The target, a YkgJ family cysteine cluster protein from Thermofilum: MEELKIDCRVNGRLCGKCCYKAVVPLTRRDIERITSRGYRFEDFAEYRAGVPVLKNVDSHCVFLDPTTNACTIYEDRPTACRLYPLAYSPKLWVHVDPACPKAGEVPKEAVVRLASRVLDYYEEVKRDWLLDSQYEST

The starting binder, an 80-residue minibinder: SEDFFSAFEDELGRKVFDAAFDIHKKVIKNNLNLEEFRAKMEKKLEQMSPEEREAFSEMEDDLEEGFKAFSELLEEADEQ

In silico complex, binder last:
């Protein structure tokens, strides 16, 4: 269960930038983990294009405390949040999201080491919400 | 720059994203070389509709650039 470890403090304060205007797809396991802590799905998630994503309130993740920029569910945060700033796109492949102020601190070795984990997360999102059940038989 | 959901708001875009993703997954997980990568692209194009092939072909240069960039990343990681 490997995750990217980044010091998210900028000038001694939590950054919180990744939690503003956040688009965070949730796996079934993410949802189960969060609901098992007593949260209701309708309070923290909404659907976008058939995929559940974290809700935003006032342009930030529902779980962000805007006074401290801390995640109120840090120990149970979604898989995407454990891998950020690692991301995937067809043009850039597995890469570091340049929007993160700490992007330059991510070692190239960590990108290579965690690349399969990033792909596994995207595969899990697709499998959970986007694949036809008959196609999944193999 | 494209995010995960701009690709899924359009059915054609979703199919193109999925095809590229499948190739990248195979390259990374199986450590494919350039010749093998190109073979995977060609095979994927054969499986596509004409509309999908046209949209995917617009990305072919980007996909090869991504392969090269990732290969360079692998080389740099080994040097550390």
């Amino acid at each position: 269960m490997e995750e990217l470890k980044i010091d998210c403090r900028v000038n001694g304060r939590l950054c919180g930038k990744c939690c503003y205007k956040a688009v965070v797809p949730l796996t079934r396991r993410d949802i189960e983990r969060i609901t098992s802590r007593g949260y209701r799905f309708e309070d923290f998630a909404e659907y976008r294009a058939g995929v559940p994503v974290l809700k935003n309130v006032d342009s930030h993740c529902v779980f962000l405390d805007p006074t401290t920029n801390a995640c109120t569910i840090y120990e149970d945060r979604p898989t995407a949040c454990r891998l950020y700033p690692l991301a995937y796109s067809p043009k850039l492949w597995v890469h570091v999201d340049p929007a993160c102020p700490k992007a330059g601190e991510v070692p190239k070795e960590a990108v290579v080491r965690l690349a399969s984990r990033v792909l596994d997360y995207y595969e899990e999102v697709k499998r959970d919400w986007l694949l036809d059940s008959q196609y999944e038989s193999t | 720059s494209e995010d995960f959901f701009s690709a899924f708001e359009d059915e054609l875009g979703r199919k193109v994203f999925d095809a590229a993703f499948d190739i990248h997954k195979k390259v990374i997980k199986n450590n494919l070389n350039l010749e093998e990568f190109r073979a995977k692209m060609e095979k994927k194009l054969e499986q596509m509709s004409p509309e999908e092939r046209e949209a995917f072909s617009e990305m072919e240069d980007d996909l090869e650039e991504g392969f090269k960039a990732f290969s360079e990343l692998l080389e740099e990681a080994d040097e550390q």

Three of the binder's helices meet the target. Helix 1 lies against target Val23, Pro25, Val51 and Val53. Helix 2 crosses target Tyr88, Pro90, Trp93 and Leu119, forming salt bridges with Asp120, Glu123 and Lys126. Helix 4 runs from target Pro90 and Trp93 toward Lys108 and Val112.

Every structure and effect on binding here is computed, not measured. Each candidate is compared with the parent sequence, the best design so far.

## Candidate 1

Are E2Q, V27Y, F67I and L73E together likely to hurt the interaction with the target?

Result: Yes, they are predicted to hurt it. Binder Leu73 rests against target Lys108, Val111 and Val112, whereas Glu73 keeps only the lysine. Putting a charge beside those valines is a plausible cost, though the swaps are not separated. Binder Tyr27 and Ile67 still contact target Trp93, and Gln2 only grazes target Val23. The parent sequence stays.

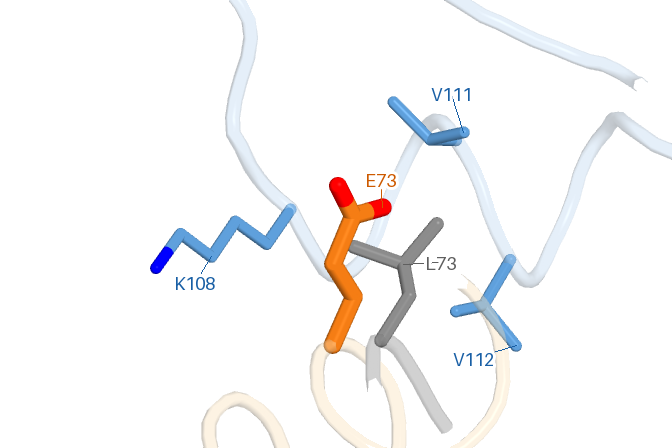
L73E beside target Lys108, Val111 and Val112, with the old side chain gray, the new one orange and target residues blue. In every panel, a dashed line is a polar contact in that particular model; the text follows the consensus of the predictions, so the two can differ.

## Candidate 2

What is your verdict on D62Y with L73F: a help, a hindrance, or neither?

Result: Neither, by prediction. Binder Tyr62 lies against target Lys91 as the aspartate does. Binder Phe73 keeps target Lys108 and Val111 but loses Val112. Unlike glutamate, the ring keeps this position nonpolar, which may explain why it is tolerated. Neither swap is kept.

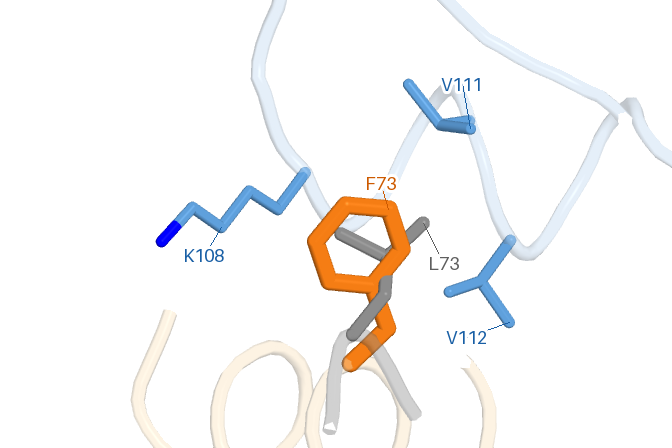
L73F with target Lys108, Val111 and Val112.

## Candidate 3

Is the variant with F4V, R14Y, F17H and K25R a gain or a loss?

Result: Seemingly a wash for predicted binding. Binder Val4 keeps target Tyr122 but loses Pro25 and Val125, and binder His17 keeps target Pro90 but loses Tyr88. Binder Tyr14 leans on target Leu130 instead of hydrogen bonding to its backbone, while binder Arg25 moves the salt bridge from target Glu123 to Asp120. The contacts do not explain why the thinner packing costs so little. The parent sequence stays.

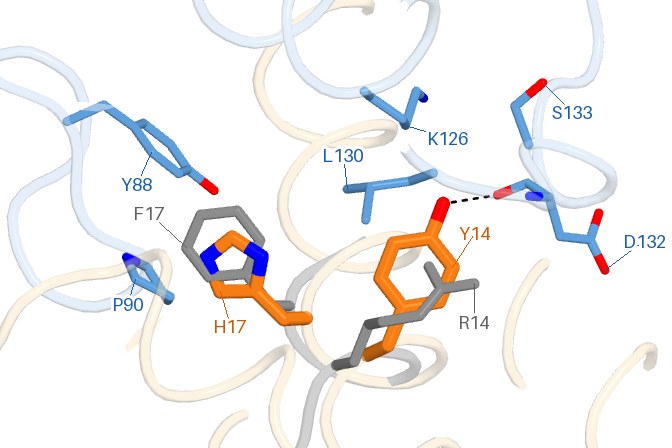
R14Y and F17H near target Tyr88, Pro90 and Leu130.

## Candidate 4

What is the expected outcome of F17L, H24Y, I28V and E76D?

Result: Probably diminished binding. Binder His24 hydrogen bonds to target Tyr88 and Trp93 and touches Pro90. The larger Tyr24 still meets both rings but loses the bonds and the proline, so it may fit poorly. Binder Leu17 loses target Tyr88, and binder Val28 trades target Trp93 for Ala115 and Ser116. Binder Asp76 preserves the salt bridge to target Lys108. No single swap can be blamed, and none is kept.

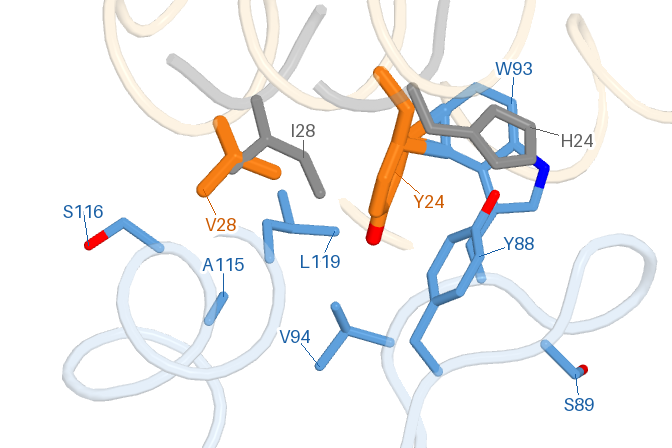
H24Y and I28V among target Tyr88, Trp93, Ala115 and Leu119.

## Candidate 5

Would A20L with A77V be likely to hurt the interaction?

Result: No, the pair is predicted to help. Binder Ala20 scarcely reaches target Tyr88, whereas Leu20 settles against target Pro90. Binder Val77 keeps the alanine's contact with target Val112 and adds Lys108 and Glu109. Both swaps plausibly cover surface that a methyl group leaves open, though their shares are unknown. Both enter the parent sequence.

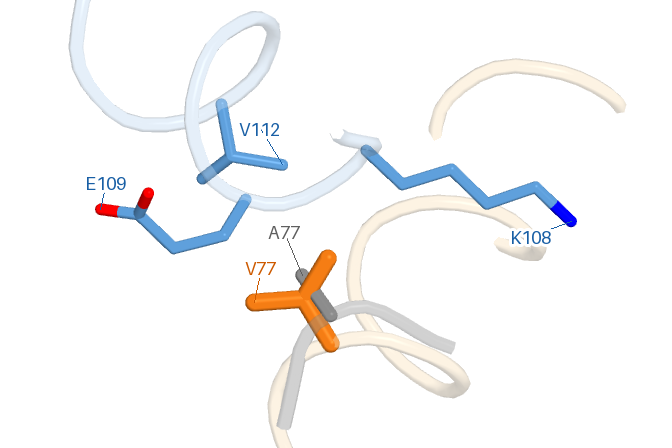
A77V with target Lys108, Glu109 and Val112.

## Candidate 6

How would you judge H24A: a help, a hindrance, or neither?

Result: A predicted help. Binder Ala24 gives up the histidine's hydrogen bonds and touches only target Trp93. Elsewhere, binder Lys25 regains target Leu119, binder Lys29 meets target Ser116, and binder Gly66 forms a backbone hydrogen bond with target Lys91. A small side chain may let the helices seat better, which also fits the outcome with bulky Tyr24. A hydrogen bond is not always worth the space it takes. H24A is carried forward.

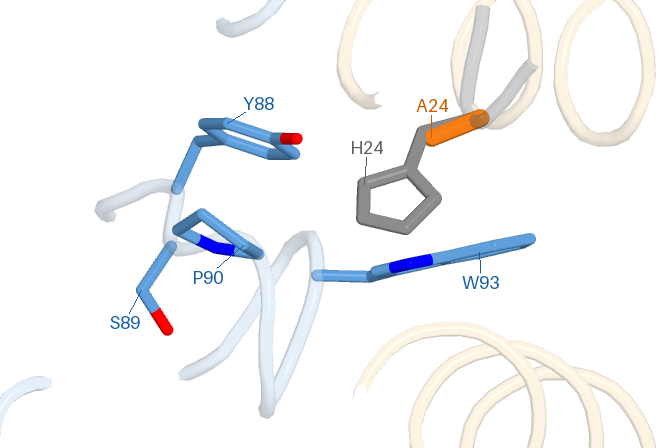
H24A beside target Tyr88, Pro90 and Trp93.

## Candidate 7

In your view, is E76D alone a gain or a loss?

Result: Seemingly neither for modelled binding. One carbon shorter, binder Asp76 stops packing against target Lys108 but retains the salt bridge, so the extra length appears dispensable. This swap is therefore an unlikely cause of candidate 4's decline. The parent sequence keeps Glu76.

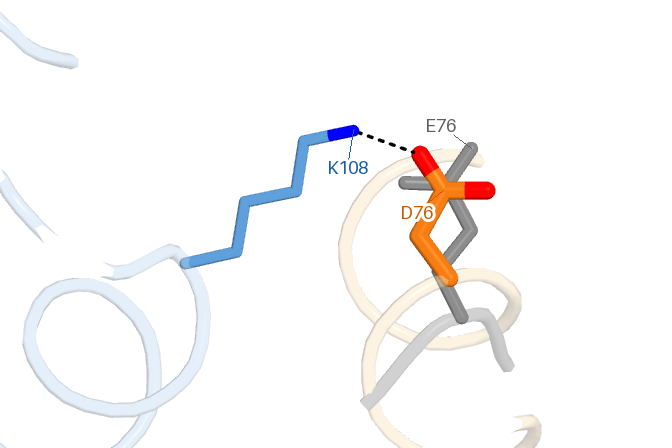
E76D and target Lys108.

## Candidate 8

What should we expect from S1L, D18Q, I28V and D62N?

Result: Probably much weaker binding. Neutral binder Gln18 still touches target Lys126 but cannot form the aspartate's salt bridge. Binder Leu1 exchanges a backbone hydrogen bond with target Val23 for contact with Pro25 and Tyr122. Binder Val28 adds target Ala115, and binder Asn62 stays on target Lys91. Meanwhile, binder Asp22 comes close to target Glu123, a like charge. Poorer charge matching is a reasonable suspect, though not isolated. All four swaps are dropped.

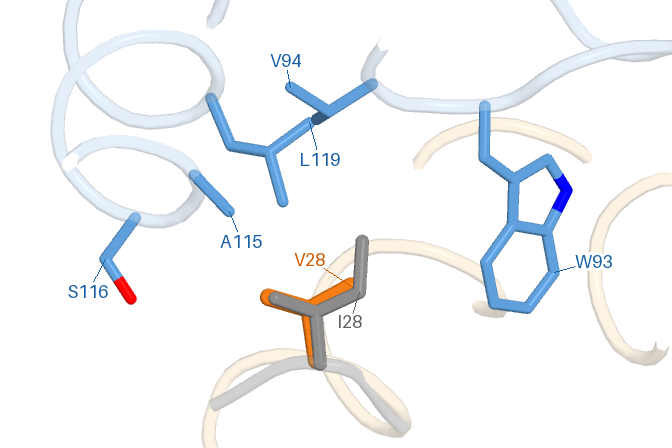
I28V with target Trp93, Ala115 and Leu119.

## Candidate 9

Is F17Y with A69R likely to weaken the interaction?

Result: No, it should strengthen it, by prediction. Binder Tyr17 preserves the ring's contacts with target Tyr88 and Pro90. Binder Ala69 has no steady partner, but the long Arg69 reaches target Leu92 and hydrogen bonds to its backbone. Binder Lys29 also gains a hydrogen bond to target Ser116. The arginine offers the more visible explanation, but either swap could be responsible. Both join the parent sequence.

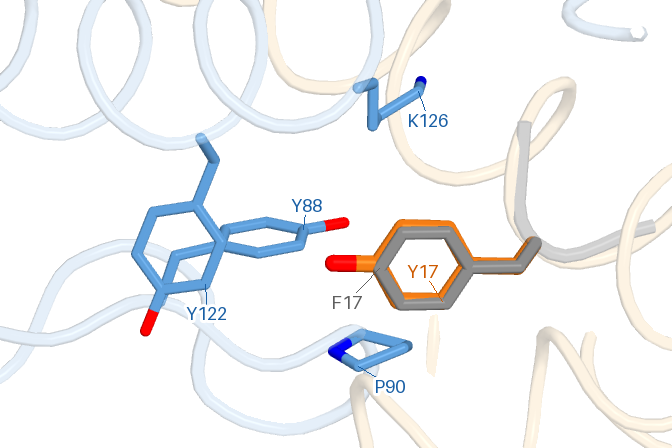
F17Y near target Tyr88, Pro90, Tyr122 and Lys126.

## Candidate 10

Are R14H, Y17F, D18K and V27A a help, a hindrance, or neither?

Result: A large predicted hindrance. Binder Lys18 replaces the salt bridge to target Lys126 with a glancing approach between positive charges. Binder His14 loses the arginine's salt bridge to target Asp132, and binder Phe17 has no steady contact, while Ala27 still touches target Trp93. Phenylalanine packs at position 17 in earlier designs, so its detachment may reflect the neighbouring swaps. As in candidate 8, a steep decline accompanies the removal of binder Asp18. The parent sequence stays.

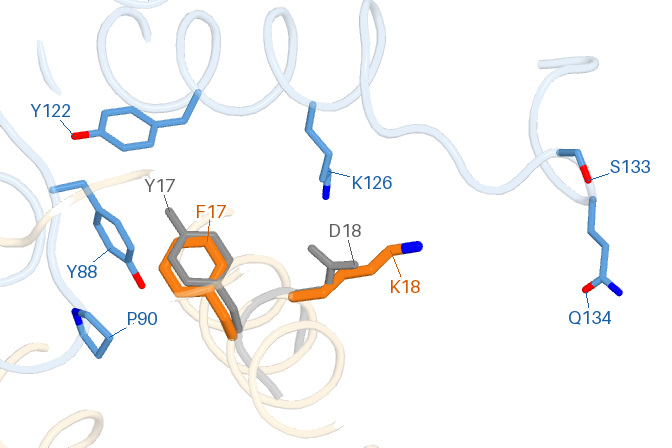
D18K and Y17F near target Tyr88, Pro90 and Lys126.

## Candidate 11

Would you call F21M with K29R a gain or a loss?

Result: Seemingly a large loss in predicted binding. Binder Phe21 spans target Tyr88, Leu119, Tyr122 and Glu123, whereas Met21 holds only the tyrosines. Binder Ile28 also loses target Leu119. Binder Arg29 retains the lysine's bonds to target Ser116 and Asp120, so suspicion falls on the methionine, whose flexible chain may not cover what a broad ring does. Neither swap is kept.

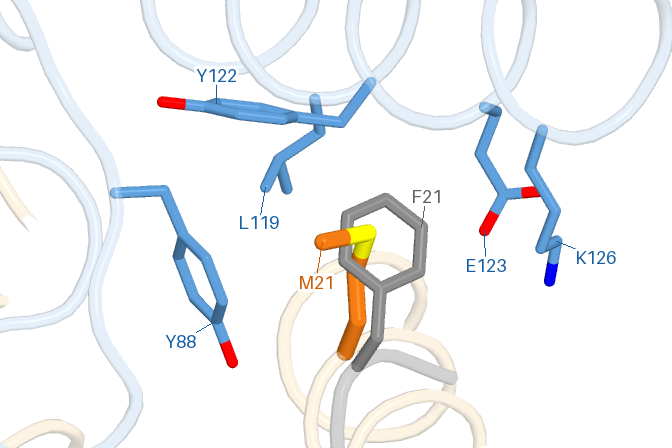
F21M among target Tyr88, Leu119, Tyr122 and Glu123.

## Candidate 12

What is the expected outcome of F5L, F8M, I28V and D61E?

Result: Probably improved binding. Binder Leu5 keeps target Val23, Arg48, Val51 and Val53 but releases Pro25. Binder Met8 keeps target Leu130 and loses Lys126, while binder Arg14 now packs against that leucine too. Binder Val28 adds target Ala115, and binder position 61 has no steady contact before or after. Slimmer side chains may fit more comfortably, but the contacts do not clearly explain the gain, and I28V also appears in two poorer candidates. All four swaps are carried forward.

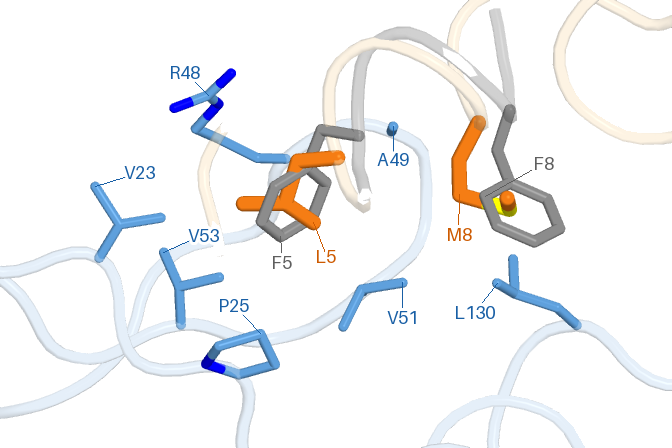
F5L and F8M with target Val23, Pro25, Arg48, Val51, Val53 and Leu130.

## Candidate 13

Is E2L with E76D likely to hurt the interaction?

Result: No, predicted binding stays about the same. Binder Leu2 abandons the glutamate's salt bridge to target Arg48, and binder Leu5 loses target Val53. Binder Asp76 again pairs with target Lys108. The lost bridge, near the chain's end, may be too exposed to water to contribute much. The parent sequence stays.

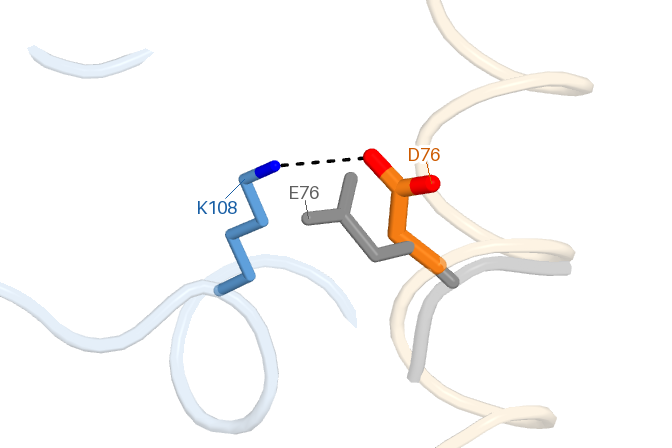
E76D beside target Lys108.

## Candidate 14

What is your verdict on E11F?

Result: Neither help nor hindrance, as modelled. Binder Glu11 has no steady partner, and Phe11 only brushes target Tyr135, while binder Arg14 loses its hold on target Leu130. A large nonpolar ring seems to add little without a surface to settle against. The swap is dropped.

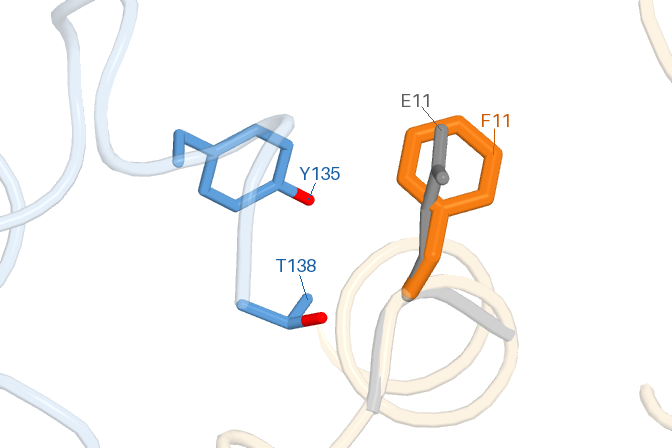
E11F near target Tyr135 and Thr138.

## Candidate 15

Is V28I with K29R a gain or a loss?

Result: Seemingly a wash for computed binding. Binder Ile28 keeps target Trp93 and Leu119 but loses Ala115. Binder Arg29 keeps target Ser116 and Asp120 and adds a salt bridge to Glu123. Unless the effects cancel, both positions accept either residue, which strengthens the case against F21M in candidate 11. The parent sequence stays.

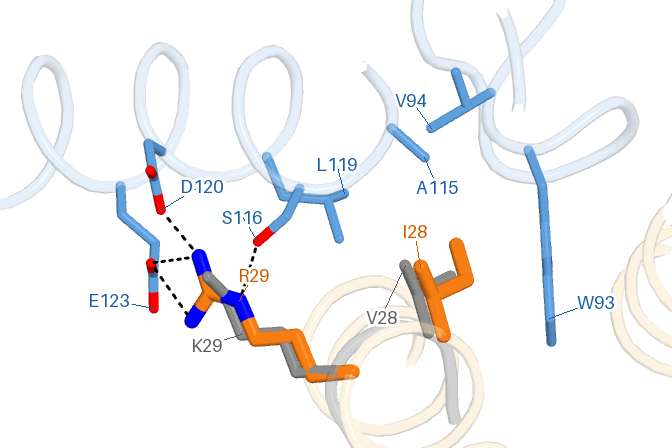
V28I and K29R with target Trp93, Ala115, Ser116, Leu119, Asp120 and Glu123.

## Candidate 16

What do you expect from E11P with E76D?

Result: Probably unchanged binding. Binder Pro11, like the glutamate, makes no steady target contact, and binder Asp76 holds the salt bridge to target Lys108. Proline can disrupt a helix, but is often tolerated near the start of one, as here in helix 2. Neither swap is kept.

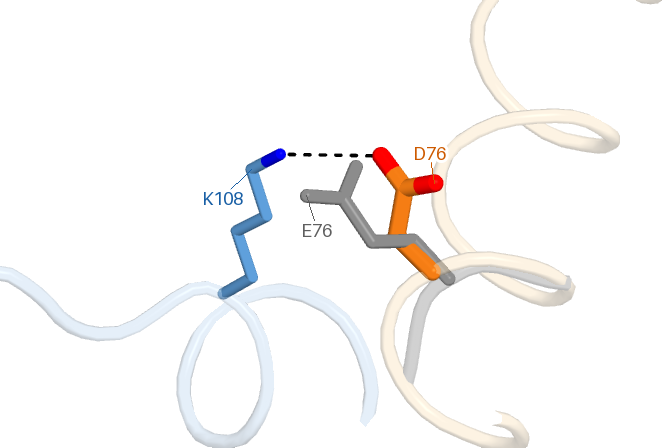
E76D next to target Lys108.

## Candidate 17

Are A24G and V77G likely to hurt the interaction?

Result: Yes, the predicted harm is large. Binder Gly24 only skims target Trp93 and Leu119, losing the alanine's packing on the tryptophan. Binder Gly77 loses target Lys108, Glu109 and Val112 altogether. Glycine has no side chain to pack and tends to loosen helices, and either effect could contribute at either position. The parent sequence stays.

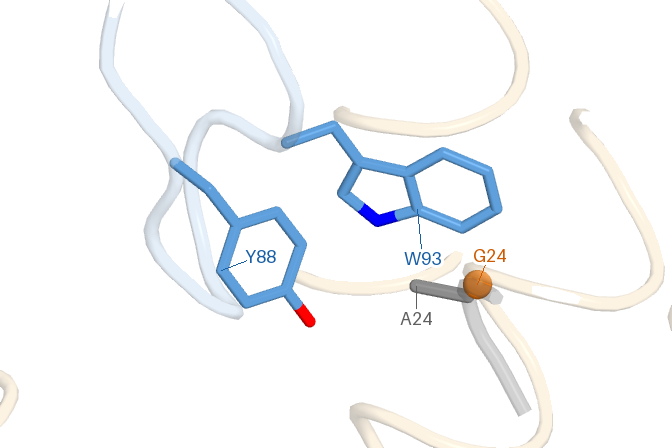
A24G beside target Tyr88 and Trp93.

## Candidate 18

Is L5M a help, a hindrance, or neither?

Result: Neither, really, in the prediction. Binder Met5 keeps the leucine's contacts with target Val23, Arg48, Val51 and Val53 and adds Pro25. Phenylalanine also reaches that proline, so touching it seems to offer little in itself. The parent sequence keeps Leu5.

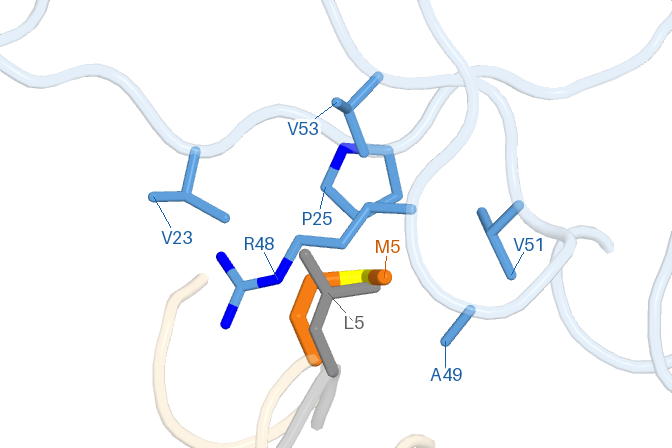
L5M among target Val23, Pro25, Arg48, Val51 and Val53.

## Candidate 19

Would you count E2Y as a gain or a loss?

Result: Seemingly neither for predicted binding. Binder Tyr2 exchanges the salt bridge to target Arg48 for contact with Val23, while binder Leu5 loses target Arg48 and Val53. As with E2L, the bridge appears dispensable. The swap is not kept.

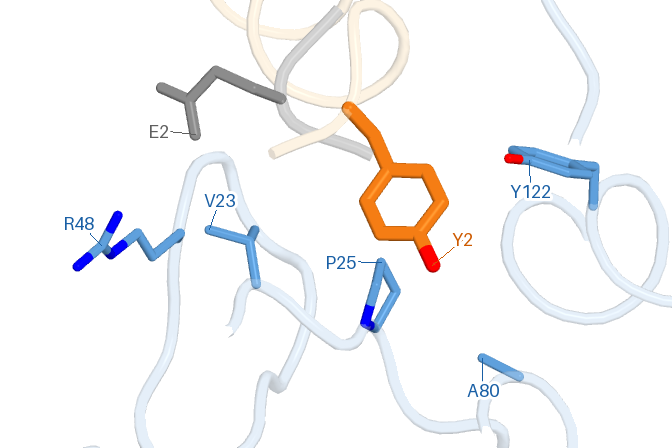
E2Y near target Val23, Pro25 and Arg48.

## The final design

Candidate 12 is the best overall, and its predicted binding is far better than the starting design's. It carries F5L, F8M, F17Y, A20L, H24A, I28V, D61E, A69R and A77V.

Final sequence: SEDFLSAMEDELGRKVYDALFDIAKKVVKNNLNLEEFRAKMEKKLEQMSPEEREAFSEMEEDLEEGFKRFSELLEEVDEQ

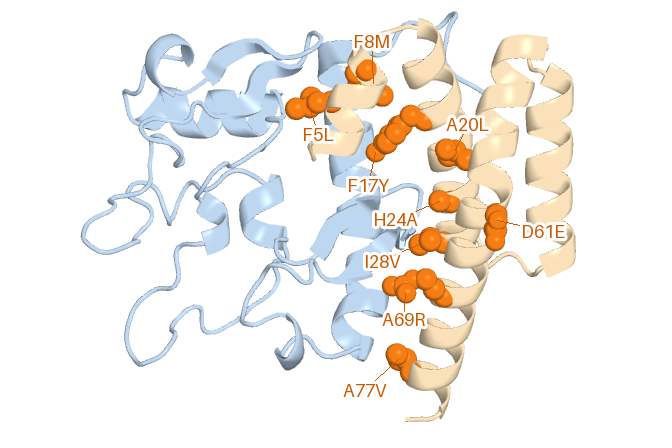
The whole final complex, with the target pale blue, the binder pale orange and side chains that differ from the start as orange spheres.

## What this target wants

The predictions favor a nonpolar centre around target Tyr88, Pro90, Trp93 and Leu119. On the binder, that means a broad ring such as Phe21, with Tyr17 and Leu20 alongside, and valine or isoleucine at position 28. Binder Val27, Phe37, Leu63, Phe67 and Phe70 also gather around target Trp93. Alanine at binder position 24 has the clearest support, since it improves predicted binding on its own.

At the two ends of the interface, the models favor leucine or methionine at binder position 5 against target Val51 and Val53, and nonpolar side chains at binder positions 73 and 77 near target Val112. Arg69 arrives with an improvement, but its contact with target Leu92 is absent from the final model, so its role is uncertain.

The favored charges complement the target: binder Asp18 opposite Lys126, lysine or arginine at binder position 29 opposite Asp120, and either acid at binder position 76 opposite Lys108. Binder positions 2 and 11 seem permissive.

The predictions argue against removing the charge of binder Asp18, replacing the ring at 21, crowding position 24, placing an acid at 73, or stripping 24 and 77 to glycine. These warnings come from combined swaps, so each remains an inference.